The binder covers a mixed surface on the [ribosomal protein bS18]-alanine N-acetyltransferase from Chloroflexota: strands bearing exposed hydrophobic side chains, an acidic turn, a neighboring helix and loops rich in aromatic residues. It is a 90-residue minibinder that meets this surface mainly through its third and fourth helices. All structures and outcomes here come from computation, not from measured binding.

Target sequence: MASEDISAVLEIDQVSFSNPWPERSYRYELAENPAAQLFVAKLDDGALIAYLGYWLIGDEVHISTFAVHPEFRRQGIGENLLKNALADAAKRGAQVATLEVRASNEAAIKLYGKLGFKVGGSLEGYYHDNDEEAILMSMNGGLAQFSETSQ

Starting binder: SIFEMLKSIFEENRPAYEELIEKAKEAARRAKGNERRALNHLVMILVRAKQREPYAEDYFIVAEYLLKFRLEFFPTPDVIDLVDFLEENH

Folding the sequences together gives this model.
């Protein structure tokens, strides 16, 4: 992901979240976080419509941020982006994948379950805007399946 | 460096490492907005380092990144207190 993609990521954030990260957060992460990777999905004309960030820590990949532009949701874009990120992480040695998701985000929880994530716990009051519970999900093993099918 | 202070208390002063986790949890509970999100990430990283000890240093690299970013751009009293705690106990 190039630094020029940051502007498009911010545009998705502004329409996707009530409290988006400021630009300096993304620039600092790209420059200073050795664990970070960022993936983008673009239309044929180059318009960025989704992104996913992960941290690879030892053999654990943690999905740190993930958004699809509202007008492009429910078209399989998010699923494909996530599969590609997991395939990349598996090639880099990831054996475990983890994430947090709003308890109310039934569509995302269903997607993660479909891919093999399991619910492993929860954190009360995790999300600032409404004190919503975070559901903790993990995939322990099996990431190699994504490397084999991402051809 | 924050990395070396984390490593030091983890290896040589585990009660201080445990107290750091509790201080970070309380700071997250008090925080709002992106500050809470960042502090929750820090807590997760510190806890995972314990759970996955052969990889602890990899987690400390990320914890250092998180704290350095907060100190640089959003140095709230809670963030400063966490770093002061590290400096006092390593």
């Amino acid at each position: 992901m190039a630094s020029e993609d940051i502007s498009a990521v911010l545009e998705i954030d502004q329409v996707s979240f009530s409290n988006p990260w400021p630009e300096r957060s993304y620039r600092y992460e790209l420059a200073e976080n050795p664990a970070a990777q960022l993936f983008v999905a673009k239309l044929d004309d180059g318009a960025l419509i989704a992104y996913l960030g992960y941290w690879l820590i030892g053999d654990e990949v943690h999905i740190s941020t993930f958004a699809v532009h509202p007008e492009f949701r429910r078209q399989g874009i998010g699923e494909n982006l996530l599969k590609n990120a997991l395939a990349d992480a598996a090639k880099r040695g990831a054996q475990v994948a983890t994430l947090e998701v709003r308890a109310s985000n039934e569509a995302a929880i269903k997607l993660y379950g479909k891919l093999g994530f399991k619910v492993g716990g929860s954190l009360e009051g995790y999300y600032h805007d409404n004190d919503e519970e975070a559901i903790l999900m993990s995939m322990n093993g099996g990431l190699a399946q994504f490397s084999e099918t991402s051809q | 460096s924050i990395f070396e202070m984390l490593k030091s208390i983890f290896e040589e002063n585990r009660p201080a490492y445990e107290e750091l986790i509790e201080k970070a949890k309380e700071a997250a509970r008090r925080a709002k907005g992106n500050e809470r999100r960042a502090l929750n990430h820090l807590v997760m990283i510190l806890v995972r380092a314990k759970q996955r000890e052969p990889y602890a240093e990899d987690y400390f690299i990320v914890a250092e990144y998180l704290l350095k970013f907060r100190l640089e751009f959003f140095p709230t009293p809670d963030v400063i207190d966490l770093v002061d705690f590290l400096e006092e106990n390593h």

Each candidate makes one change to the parent sequence, meaning the best design so far, and is compared with it.

## Candidate 1: F73Y

F73Y, in helix 4, leaves predicted affinity about the same and is not kept. Phenylalanine rests against target R24 and Y28, whereas tyrosine retains only R24. The added hydroxyl finds no hydrogen-bond partner on the target.

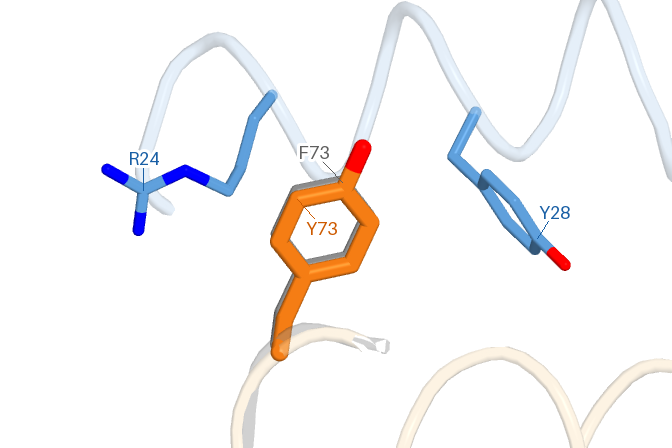
F73Y near target R24 and Y28, with the old side chain in gray, the new one in orange and target residues in blue. Dashes in these pictures mark polar contacts in a single prediction; only those that persist from model to model count as bonds in the text.

## Candidate 2: H41Q

H41Q, in helix 3, is expected to help and enters the parent sequence. Both histidine and glutamine lie against target W55, so the contacts alone do not explain the gain. A flexible side chain may settle against the tryptophan more easily than a rigid ring.

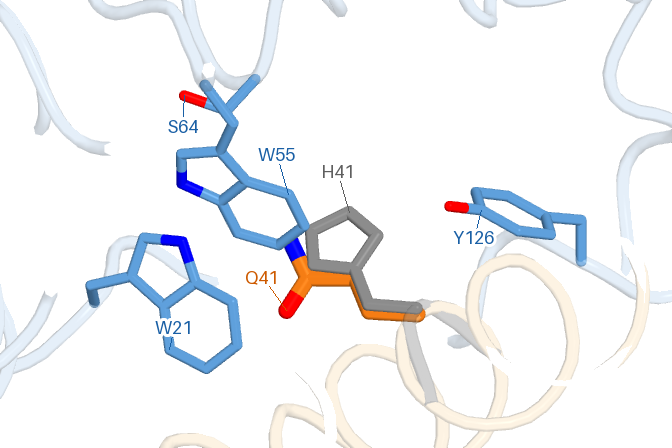
H41Q among target W21, W55, S64 and Y126.

## Candidate 3: L66E

The calculation disfavors L66E in helix 4, so leucine stays. Glutamate preserves the contact with target W55 but brings a negative charge close to target E29. Repulsion and the cost of burying a carboxylate are likely causes. Nearby, binder Y65 rearranges and I61 loses target P34.

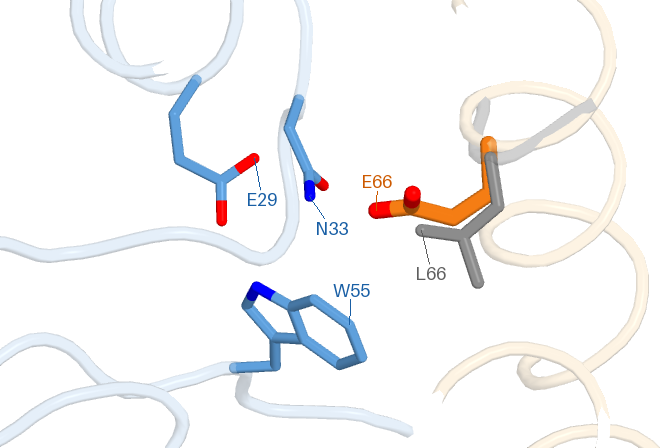
L66E with target E29, N33 and W55.

## Candidate 4: R52K

Predicted affinity is lower with R52K, in the loop between helices 3 and 4, and the change is dropped. Arginine forms salt bridges with target D59 and E60, while lysine reaches only D59. Binder Y55 also loses its hydrogen bond to D59. Since the charge is unchanged, arginine's longer reach and forked tip probably matter.

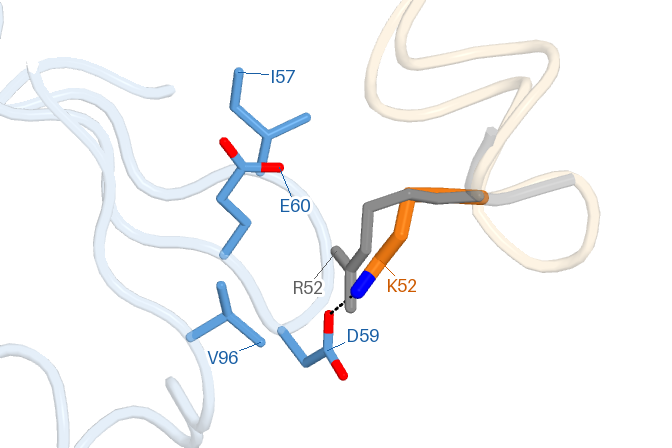
R52K beside target I57, D59, E60 and V96.

## Candidate 5: Q41M

Q41M makes little difference to the prediction, and helix 3 keeps its glutamine. Methionine maintains the contact with target W55 and adds W21. That a nonpolar chain does as well suggests that flexible packing matters more here than the amide.

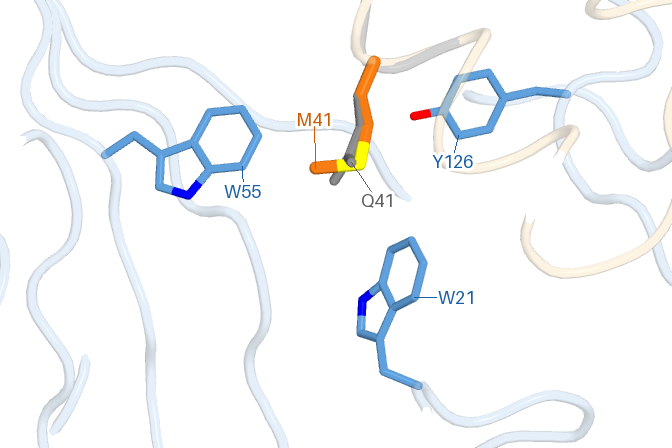
Q41M with target W21, W55 and Y126.

## Candidate 6: F74H

F74H, in the loop after helix 4, is expected to hurt and is set aside. Phenylalanine leans on target R24, which histidine hardly reaches, and binder N34 loses its contact with target W21. The smaller, more polar ring may be a poorer partner for arginine.

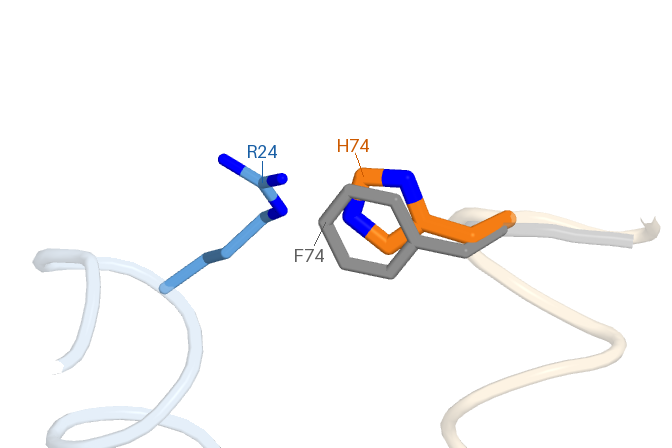
F74H next to target R24.

## Candidate 7: N34V

With N34V in helix 3, predicted affinity is essentially unchanged, so asparagine remains. Valine gives up a hydrogen bond to the backbone of target P20, keeps W21 and adds packing against N19 and P22. Broader packing may offset the lost polar bond.

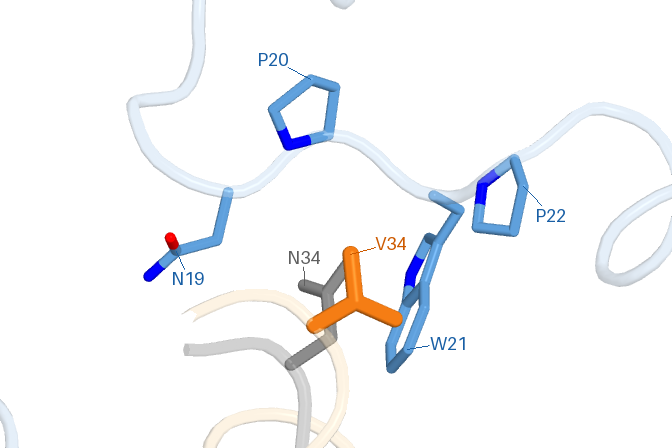
N34V along target N19, P20, W21 and P22.

## Candidate 8: A38W

The calculation is indifferent to A38W in helix 3, and it is not adopted. Alanine only grazes target W21, and tryptophan only grazes E29. The large ring apparently finds no surface to cover.

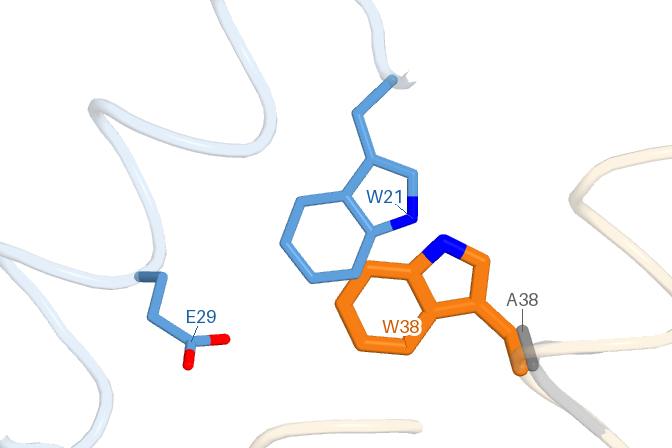
A38W near target W21 and E29.

## Candidate 9: M44F

Predicted affinity is higher with M44F in helix 3, which joins H41Q in the parent sequence. Both side chains press against H62 on a target strand. With no new partner involved, the gain may come from a flat, rigid ring fitting the histidine better than methionine does.

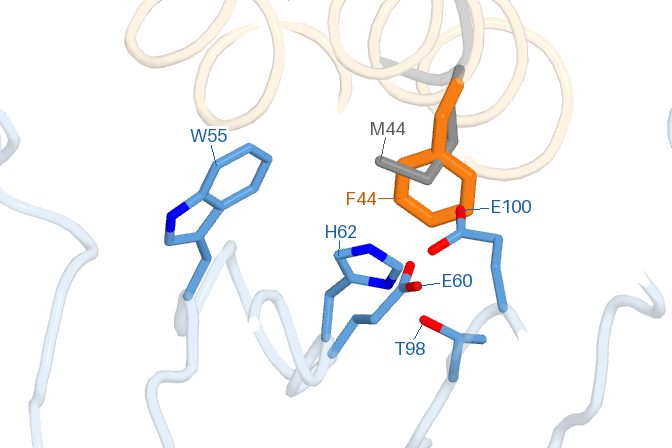
M44F with target W55, E60, H62, T98 and E100.

## Candidate 10: R37E

R37E reverses a charge in helix 3, yet is computed to be about neutral and is not retained. Arginine lies against target W21. Glutamate instead contacts target Y126, Y127 and H128, hydrogen-bonding to both the backbone and side chain of H128. One set of interactions seems to substitute for the other.

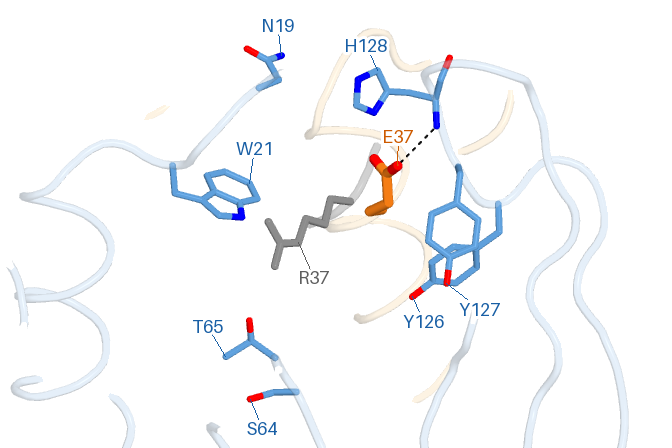
R37E amid target N19, W21, Y126, Y127 and H128.

## Candidate 11: K68R

K68R, in helix 4, is favored by the calculation and carried forward. Lysine scarcely brushes target Y28, and arginine has no lasting target contact, so any benefit is probably indirect. Binder Y65 gains a hydrogen bond to the backbone of target E29, binder F69 trades target S25 for E32, and binder R70 meets target W21.

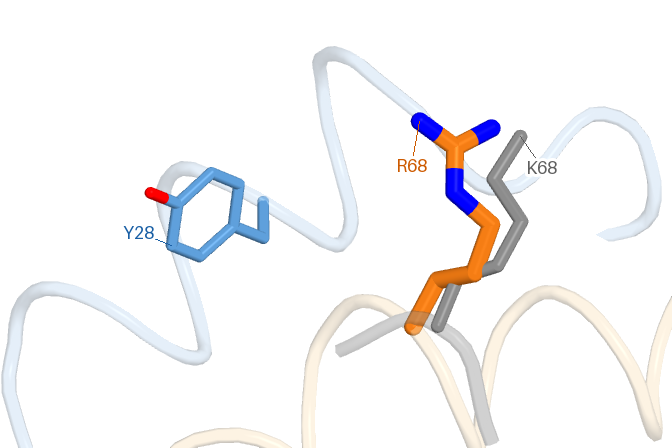
K68R near target Y28.

## Candidate 12: R48L

R48L, in helix 3, is expected to hurt greatly and is rejected. Arginine forms a salt bridge with target E60, whereas the shorter, uncharged leucine makes only glancing contact. Binder R36 also loses its hydrogen bond to the backbone of target G125. Leaving a covered acidic group without one of its positive partners is plausibly the main cost.

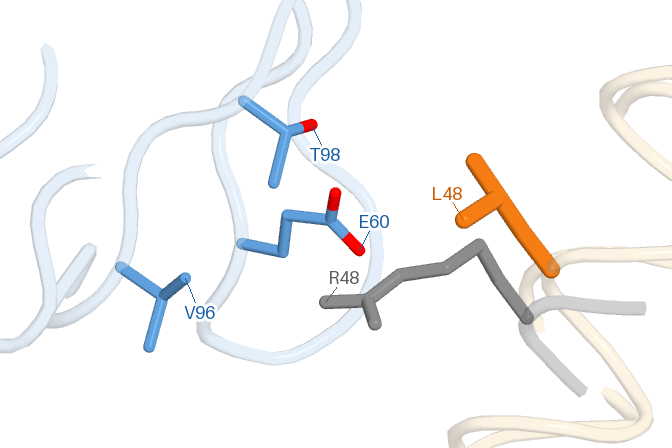
R48L with target E60, V96 and T98.

## Candidate 13: F44N

Predicted affinity is far lower with F44N, so helix 3 keeps its phenylalanine. Asparagine gains a hydrogen bond to target E100 but abandons the packing against H62. Binder R37, Y65 and F69 also lose interactions. A small polar group apparently cannot replace the nonpolar bulk that methionine and, better still, phenylalanine supply.

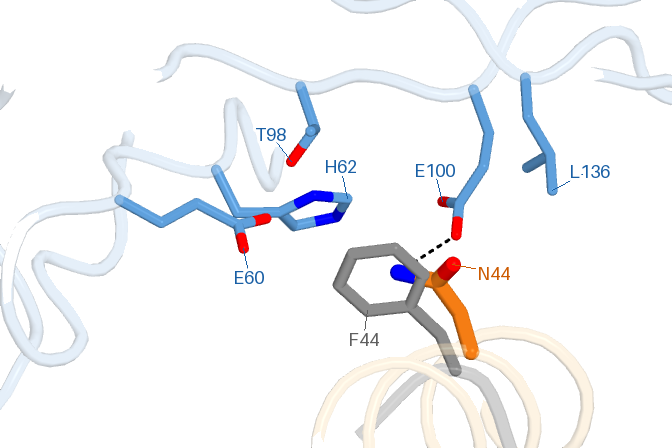
F44N among target E60, H62, T98, E100 and L136.

## Candidate 14: A38Q

A38Q, in helix 3, is disfavored by the calculation, and alanine stays. Glutamine makes fuller contact with target W21, but binder R70 loses that residue and binder N34 loses its hydrogen bond to the backbone of target P20. Tryptophan is tolerated here, so size alone is an unlikely cause. Glutamine may disturb its neighbors by engaging W21.

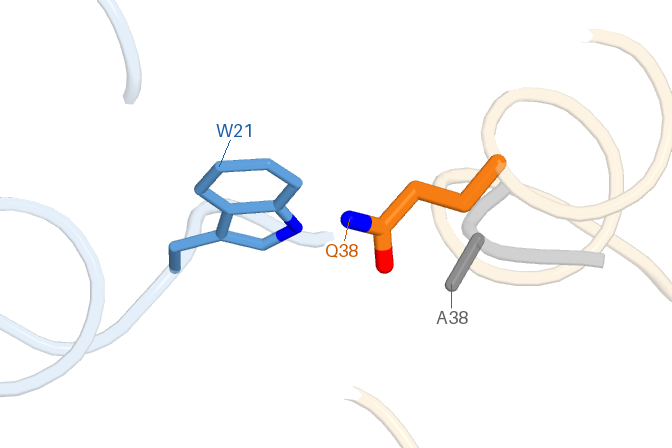
A38Q beside target W21.

## Candidate 15: I61A

I61A, in helix 4, lowers predicted affinity and is discarded. Isoleucine sits against target P34, while alanine makes no persistent contact. Binder Y65 also loses its hydrogen bond to the backbone of target E29, suggesting that this small hydrophobic contact helps position the helix.

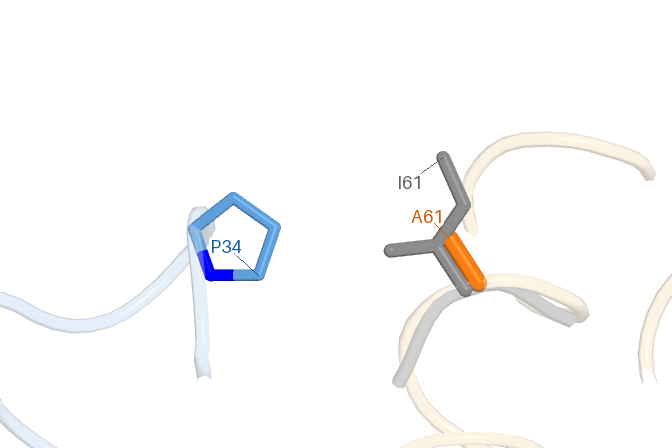
I61A next to target P34.

## Candidate 16: R70L

R70L, in helix 4, is expected neither to help nor to hurt, and the parent sequence stands. Leucine loses arginine's packing against target W21 and its salt bridge with E29. Neighbors may compensate, as binder F69 picks up target W21 and S25, and binder R68 pairs with target E32.

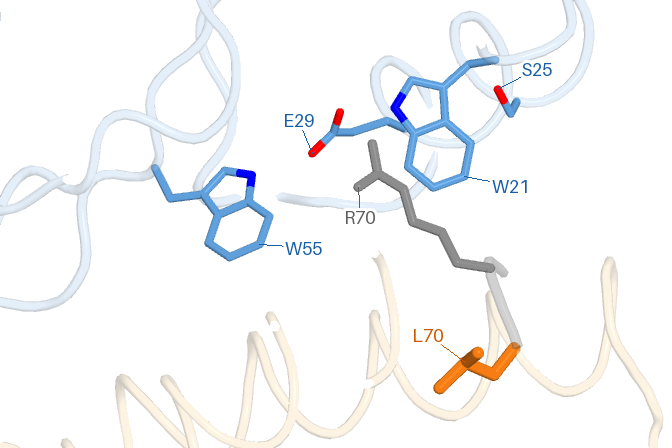
R70L with target W21, S25, E29 and W55.

## Candidate 17: R70V

R70V leaves predicted affinity roughly level and is not kept. Valine holds neither of arginine's target partners, W21 and E29. Binder F69 again takes up W21, and binder E72 forms a salt bridge with target R24. The contacts of this helix 4 arginine thus appear replaceable.

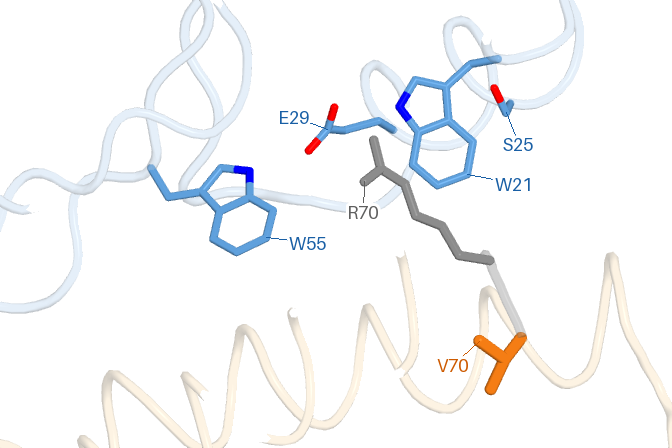
R70V near target W21, S25, E29 and W55.

## The best design

The best design carries H41Q, M44F and K68R. Its predicted affinity is far higher than that of the starting binder, and its interface is modelled with confidence.

Final binder: SIFEMLKSIFEENRPAYEELIEKAKEAARRAKGNERRALNQLVFILVRAKQREPYAEDYFIVAEYLLRFRLEFFPTPDVIDLVDFLEENH

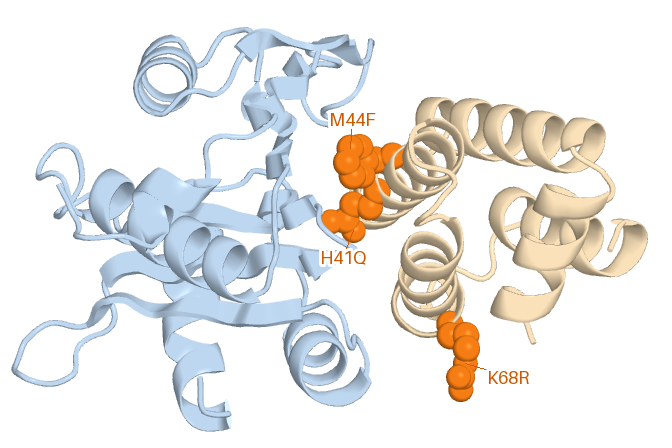
The final complex, with the target in pale blue, the binder in pale orange and the side chains changed from the start as orange spheres.

## What this target wants

The predictions favor arginine at binder positions 48 and 52, facing the target's acidic D59 and E60. Over the strands, they prefer phenylalanine at binder 44 against target H62, with glutamine or methionine at binder 41 and leucine at 66 against target W55. Toward the edges, they favor hydrophobic bulk at binder 61, phenylalanine over histidine at 74, and arginine over lysine at 68, the last probably through its neighbors.

Binder positions 34, 37, 70 and 73 tolerate the replacements tried, without a predicted gain. The calculations argue against weakening the salt bridges to target E60, putting an acid at binder 66 near target E29, using small side chains at binder 44 or 61, and placing glutamine at binder 38.